# Side-chain swaps in a minibinder for a WYL domain-containing protein

A leucine on a helix sits at the heart of this site on a WYL domain-containing protein from Cupriavidus, with a methionine, a glutamate and a tyrosine close by. The starting minibinder, 94 residues long, meets the site mainly through its second and third helices.

Target: MFRQHPVVPTDQSIELAGWLVMETELGERHLVGINLSRGSARVSSAIETLDASTMQVTTQTGHVYSLRGIGNVPMEAYLAWGLWCRNHAVLGWRDVTEEYETAMRAYLSGSDYLQ

Starting binder: MSEKERIRKKMKKYKKLLAESEDNPEDRVFYALLLLFLKLELRGIKYVEIELPNGKIVRGNLPKAQIEVAKAMTFEELMEFAEIIVEKLKKEEQ

In silico complex, binder last:
């Protein structure tokens, strides 16, 4: 697949579904999931911020991810994480997704806000 | 759509992508590994013990095994393992 690499001066976000969050032995956290526009697995650079009011995550390279849904993490994500760990010599990791799912559940409850 | 139908649809997609990946070894490894685990899932297997070409054994549920198989091998070993998977798929097609 040829990569498109447009110059994007805006806050255009990457929509990520089937996502999880992994913390490495060095304490850095990474999003893993399916980039909806490409239909492909993606591992982010280190997470810098979470905006729980929008469920957007900003990462070290400046990308912004819009998280979509909860659960149903596909095997593409798990395999991509394994390969990413091998490629970056990651020695250990733990799954910290529940912290972000808690924020997502609160966000979804608020977005159904009536009255 | 049933879960098995979803798995078979994914297998069809990745078999096509595998056939198109001849000159891209990273893609070939990724698709071959996906097809292995999709077959296990289709058969309802939830816990595995996999002996790798380098002699290491990966045990666990499917998510853990997916990570550890990819992590436990050098890229050269992953390419070898991927070709084993590809040859098994060819035999299944006769």
């Amino acid at each position: 697949m040829f990569r498109q690499h447009p110059v994007v001066p805006t806050d255009q976000s990457i929509e990520l579904a089937g996502w999880l969050v992994m913390e490495t032995e060095l304490g850095e956290r990474h999003l893993v999931g399916i980039n909806l526009s490409r239909g492909s697995a993606r591992v982010s650079s280190a997470i810098e911020t979470l905006d729980a009011s929008t469920m957007q995550v900003t990462t070290q390279t400046g990308h912004v991810y819009s998280l979509r849904g909860i659960g149903n993490v596909p095997m593409e994500a798990y395999l991509a994480w394994g390969l990413w760990c091998r490629n970056h010599a990651v020695l250990g990791w733990r799954d910290v997704t529940e912290e972000y799912e808690t924020a997502m559940r609160a966000y979804l409850s608020g977005s159904d806000y009536l009255q | 759509m049933s879960e098995k139908e979803r798995i078979r649809k994914k297998m069809k997609k990745y078999k096509k992508l595998l056939a198109e990946s001849e000159d891209n070894p990273e893609d070939r490894v990724f698709y071959a590994l996906l097809l292995l685990f999709l077959k296990l899932e289709l058969r309802g297997i939830k816990y595995v013990e996999i002996e790798l070409p380098n002699g290491k054994i990966v045990r666990g549920n499917l998510p853990k095994a997916q990570i550890e198989v990819a992590k436990a091998m050098t890229f050269e070993e992953l390419m070898e393992f991927a070709e084993i998977i590809v040859e098994k798929l060819k035999k299944e097609e006769q």

Every structure and effect described here is computed, not measured. Each trial makes one swap in the incumbent, the best binder so far, and is compared with it.

## Leucine 34 to phenylalanine

What does an aromatic ring do at binder position 34? It is expected to hurt. Like leucine, it rests against the target's Met75, Glu76 and Leu79, but the binder's Phe37 loses Leu79 and its Leu38 loses Met75. Although contacts appear elsewhere, the ring probably crowds its neighbours. Leucine stays.

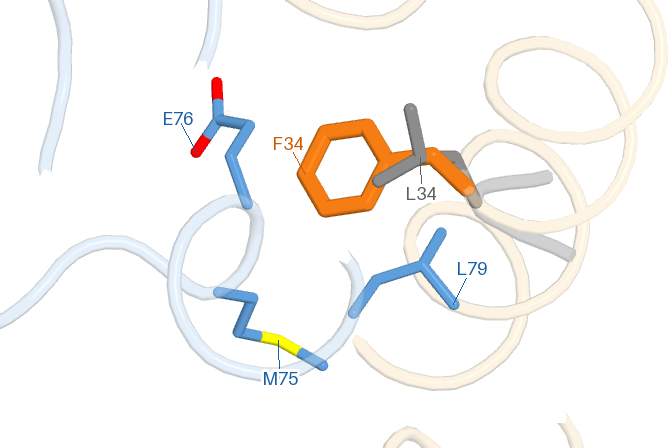
Leucine 34 to phenylalanine beside target Met75, Glu76 and Leu79, with the old side chain gray, the new one orange and the target blue. Only one of the repeated predictions is pictured each time, with dashes for its possible hydrogen bonds; the text counts only contacts that most of the models share.

## Phenylalanine 37 to tryptophan

How does a larger ring fare further along the second helix? No real change is predicted. Phenylalanine touches the target's Met75 and Leu79, while tryptophan keeps only Met75. A new hydrogen bond from binder Glu68 to target Trp93 may compensate. The incumbent stands.

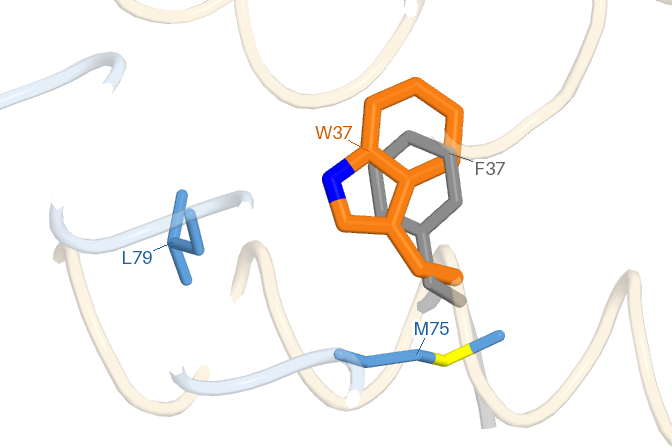
Phenylalanine 37 to tryptophan, with target Met75 and Leu79.

## Phenylalanine 30 to tryptophan

And the same swap earlier in that helix? This design is expected to be a stronger binder, and it becomes the incumbent. Both rings lie across the target's Glu76, Leu79, Ala80 and Leu83. Tryptophan's broader face plausibly covers this largely nonpolar patch more fully.

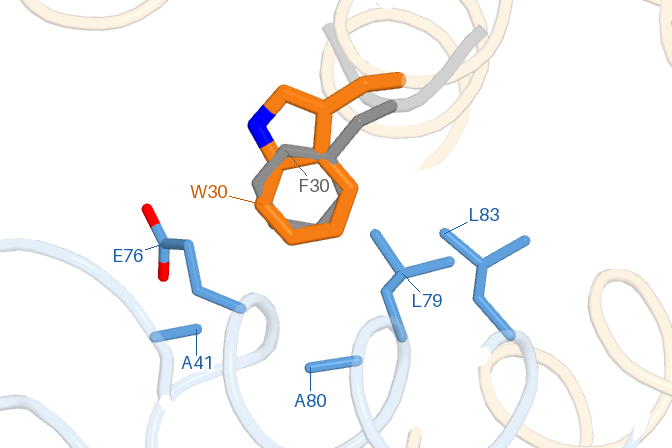
Phenylalanine 30 to tryptophan, with target Ala41, Glu76, Leu79, Ala80 and Leu83.

## Isoleucine 67 to leucine

What happens when a branch moves on this third-helix side chain? A weaker binder is expected, so isoleucine stays. Leucine still meets the target's aromatic Tyr78, Trp81 and Trp93, but the binder's Ala70 and Lys71 both lose target Gly82. The altered shape may disturb how the helix sits.

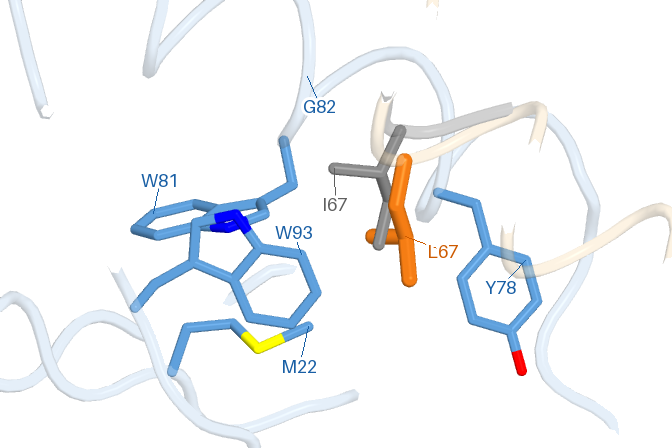
Isoleucine 67 to leucine, with target Met22, Tyr78, Trp81, Gly82 and Trp93.

## Leucine 34 to threonine

What about a small, polar residue at binder position 34? It is expected to hurt badly and is dropped. Threonine only grazes the target's Met75, Glu76 and Leu79, apparently too short to fill the space leucine occupies.

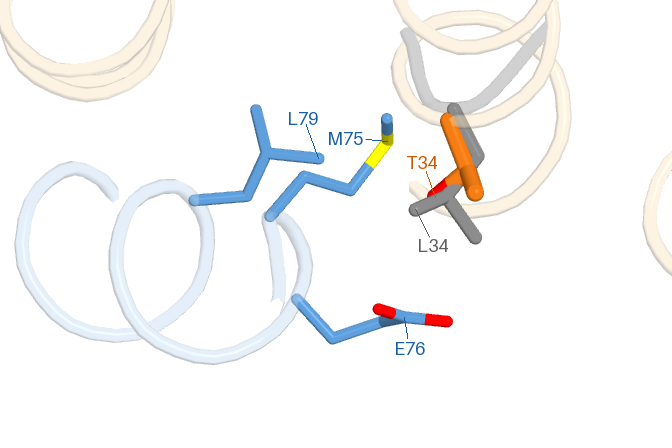
Leucine 34 to threonine, with target Met75, Glu76 and Leu79.

## Alanine 70 to valine

What does extra bulk do here on the third helix? The expected result is a weaker binder, and alanine remains. Valine adds the target's Leu79 to alanine's contacts with Gly82 and Leu83. However, binder Trp30 loses target Ala80 and Leu83, and the salt bridge from binder Lys10 to target Glu76 breaks. Valine may act as a wedge where the helices approach closely.

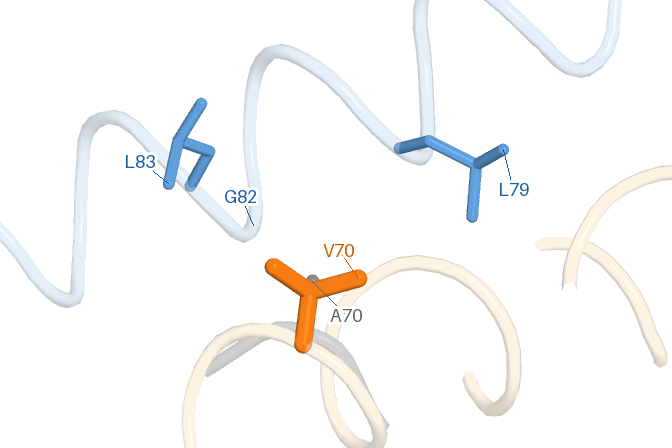
Alanine 70 to valine, with target Leu79, Gly82 and Leu83.

## Isoleucine 67 to glutamate

How does a negative charge fare at binder position 67? This is expected to be a far weaker binder and is discarded. Isoleucine nestles among the target's Tyr78, Trp81 and Trp93, whereas the glutamate variant cannot be placed reliably on the target. Stripping water from a carboxylate among those rings is probably too costly.

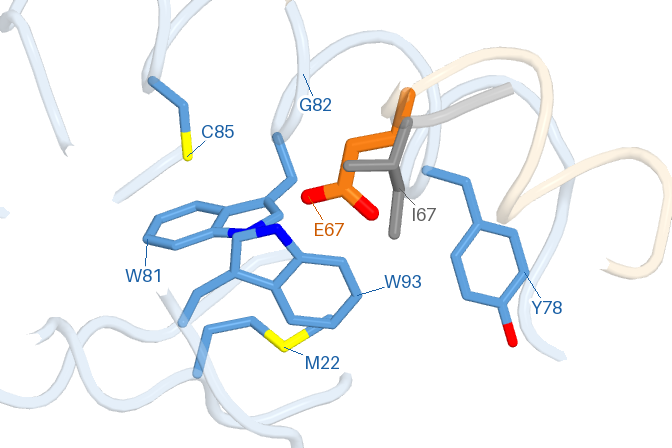
Isoleucine 67 to glutamate, overlaid on the earlier design's pose, with target Met22, Tyr78, Trp81, Gly82, Cys85 and Trp93.

## Leucine 34 to glutamate

And that charge at binder position 34? It too is expected to hurt severely, so leucine is retained. No trustworthy bound arrangement emerges. In leucine's place, glutamate would face the target's nonpolar Met75 and Leu79 and the like charge of Glu76, a likely double penalty.

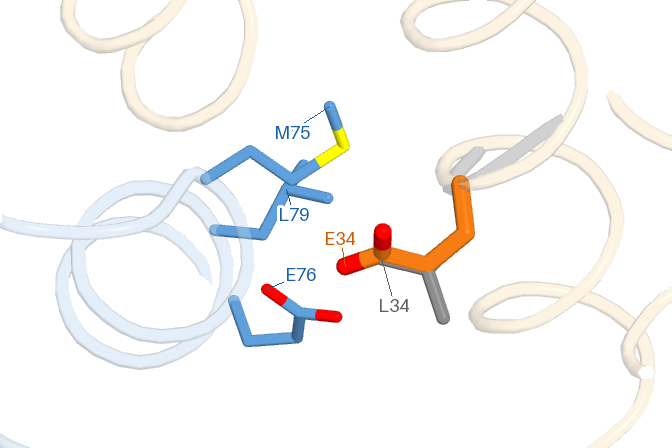
Leucine 34 to glutamate, overlaid on the earlier design's pose, with target Met75, Glu76 and Leu79.

## Leucine 38 to serine

What follows from shrinking this second-helix leucine? Predicted binding is about the same, and the incumbent holds. Serine scarcely reaches the target's Met75, which leucine touches, and the salt bridge from binder Lys10 to target Glu76 disappears. Both contacts seem dispensable here.

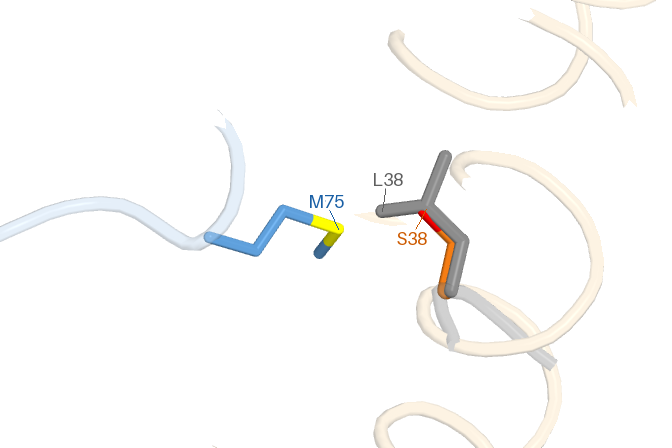
Leucine 38 to serine, with target Met75.

## Proline 63 to leucine

What does leucine do in place of the third helix's proline? It is expected to hurt greatly, and proline stays. Either residue touches the target's Tyr78, and contacts elsewhere are both gained and lost, which hardly explains so large an effect. Proline's rigid ring may help set the helix's position.

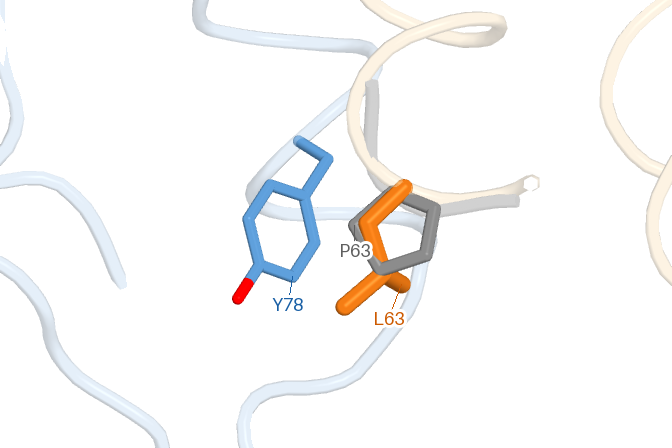
Proline 63 to leucine, with target Tyr78.

## Glutamate 49 to proline

How does a proline fare in the binder's first strand? The swap is expected to help, giving a new incumbent. Neither residue holds a contact with the target. Elsewhere, binder Glu26 reaches target Phe2, and binder Asp27 forms a salt bridge with target Arg3. The effect seems indirect, perhaps a small adjustment of the fold.

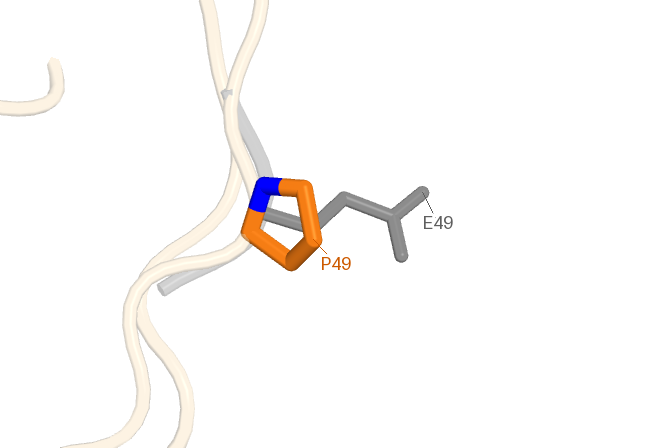
Glutamate 49 to proline, with no target residue near enough to draw.

## Leucine 34 to threonine, with Pro49 present

What does threonine do in this new background? A weaker binder is again expected, though the drop is smaller, and leucine remains. Threonine keeps the target's Met75 but gives up Glu76 and Leu79, again suggesting too little reach.

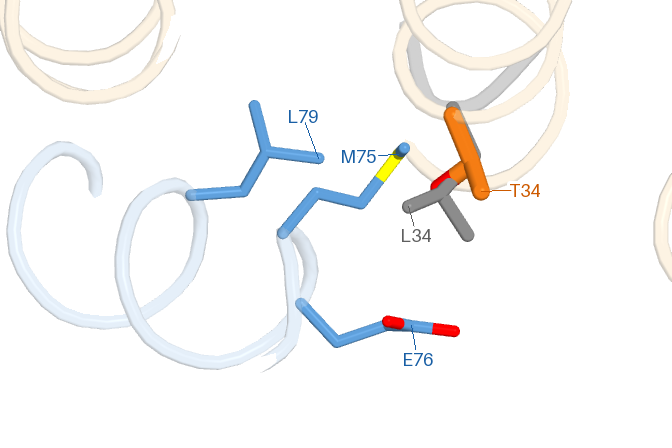
Leucine 34 to threonine, with target Met75, Glu76 and Leu79.

## Glutamate 26 to aspartate

Does the length of this second-helix acid matter? Essentially no change is expected, and glutamate stays. Both acids touch the target's Phe2 and hydrogen-bond to the backbone of its Arg3, so the shorter one seems to do the same job.

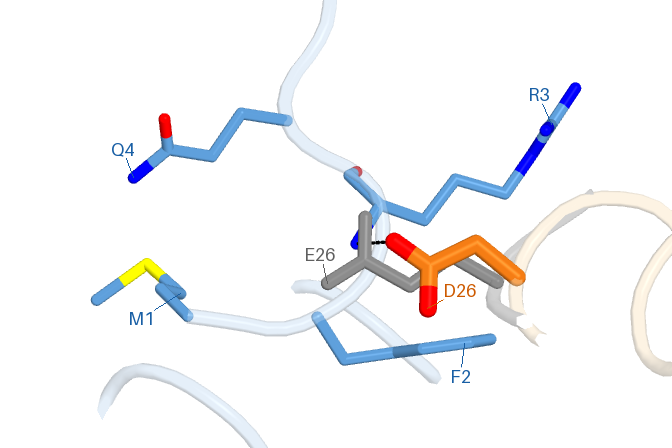
Glutamate 26 to aspartate, with target Met1, Phe2, Arg3 and Gln4.

## Glutamate 26 to leucine

What if that charge is removed? Predicted binding again holds level, leaving the incumbent in place. Leucine makes no lasting target contact, and binder Asp27 loses its salt bridge to target Arg3. These links to the target's N-terminal loop apparently contribute little.

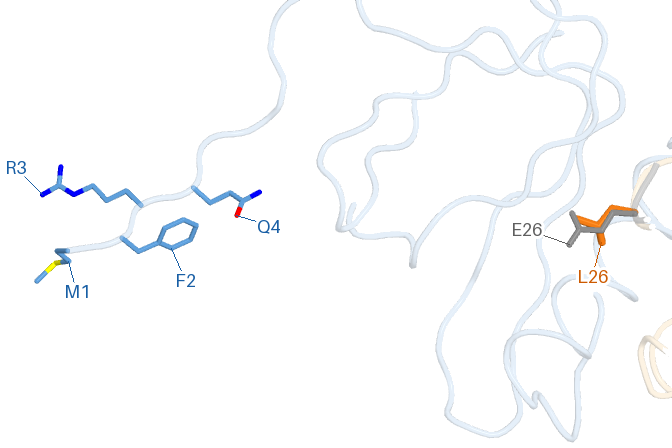
Glutamate 26 to leucine, with target Met1, Phe2, Arg3 and Gln4.

## Glutamine 66 to leucine

How does a nonpolar residue fare at this third-helix position? It is expected to make a stronger binder and is carried forward. Glutamine touches the target's Met75, Tyr78 and Leu79. Leucine gives up Tyr78, but probably suits the greasy Met75 and Leu79 better than a polar amide does. Target Met75 also trades the binder's Phe37 and Leu38 for its Leu62, while the binder's Lys64 and Glu68 reach target Trp93.

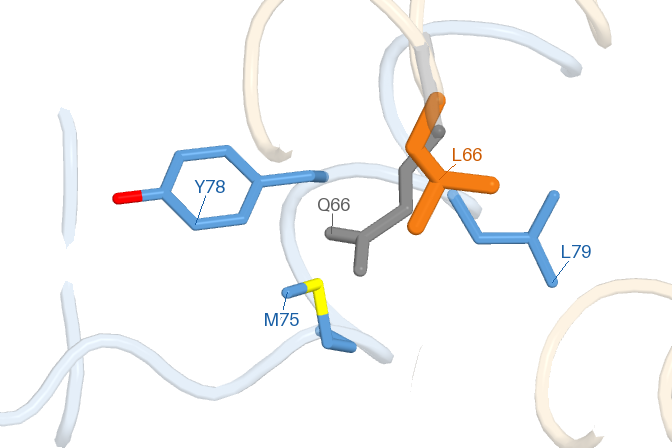
Glutamine 66 to leucine, with target Met75, Tyr78 and Leu79.

## Glutamate 41 to lysine

What does reversing this second-helix charge do? It is expected to make little difference, and glutamate remains. Either side chain only brushes the target's Met75, so the charge probably faces mostly water.

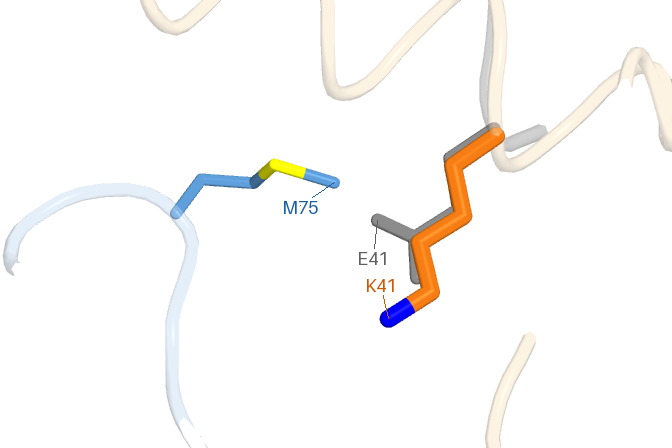
Glutamate 41 to lysine, with target Met75.

## Glutamate 26 to lysine

And a reversal at binder position 26? This is expected to hurt, so the incumbent stands. Glutamate now only skims the target's Met1, Phe2 and Arg3. Lysine holds no contact, and binder Asp27 loses its salt bridge to Arg3. Leucine loses that bridge without a predicted cost, so repulsion between lysine and the target's Arg3 is the likelier cause.

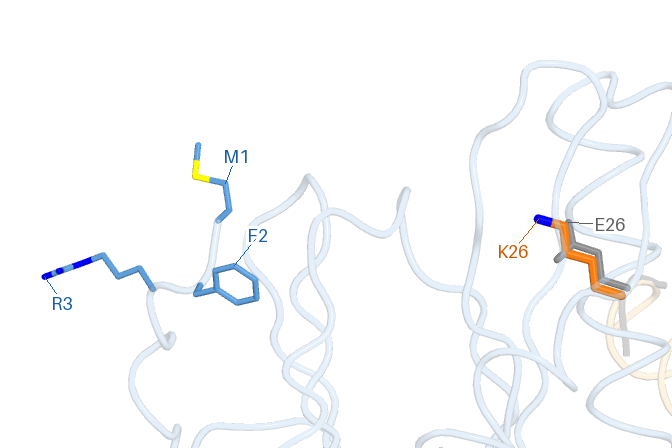
Glutamate 26 to lysine, with target Met1, Phe2 and Arg3.

## The best design

Best binder: MSEKERIRKKMKKYKKLLAESEDNPEDRVWYALLLLFLKLELRGIKYVPIELPNGKIVRGNLPKALIEVAKAMTFEELMEFAEIIVEKLKKEEQ

It carries phenylalanine 30 to tryptophan, glutamate 49 to proline and glutamine 66 to leucine. It is expected to be a far stronger binder than the starting design, and its interface is predicted with confidence.

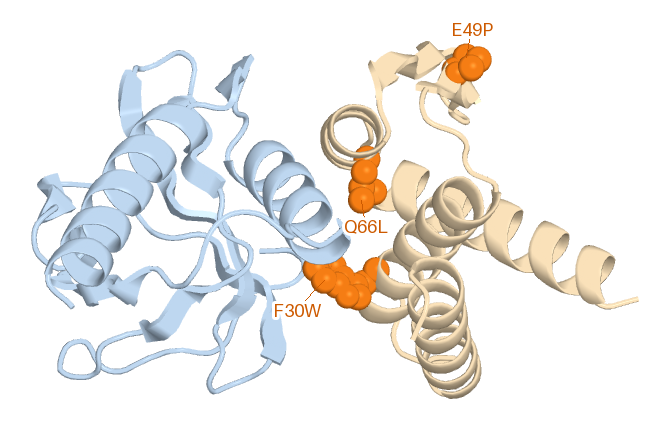
The final complex, with the target pale blue, the binder pale orange and the side chains that differ from the start as orange spheres.

## What this target wants from a binder

The predictions favor closely fitted nonpolar side chains along the target helix from Met75 to Leu83. In the binder, that means a broad Trp30 over the target's Leu79, Ala80 and Leu83, with Leu34 and Leu66 against its Met75 and Leu79. Binder Ile67 suits the target's aromatic cluster, and a small Ala70 suits the approach to its Gly82. Prolines are favored at binder positions 63 and 49, for less certain reasons.

Polar contacts border this core, including binder Lys10 and Tyr14 with target Glu76, and binder Lys71 with the backbone of target Val90 and Leu91. Binder positions 37, 38 and 41 tolerate the swaps tried.

Above all, the predictions argue against glutamate at binder positions 34 and 67 and leucine at 63. They also disfavor a larger or smaller residue at 34, leucine at 67, extra bulk at 70, and a positive charge at 26 near the target's Arg3.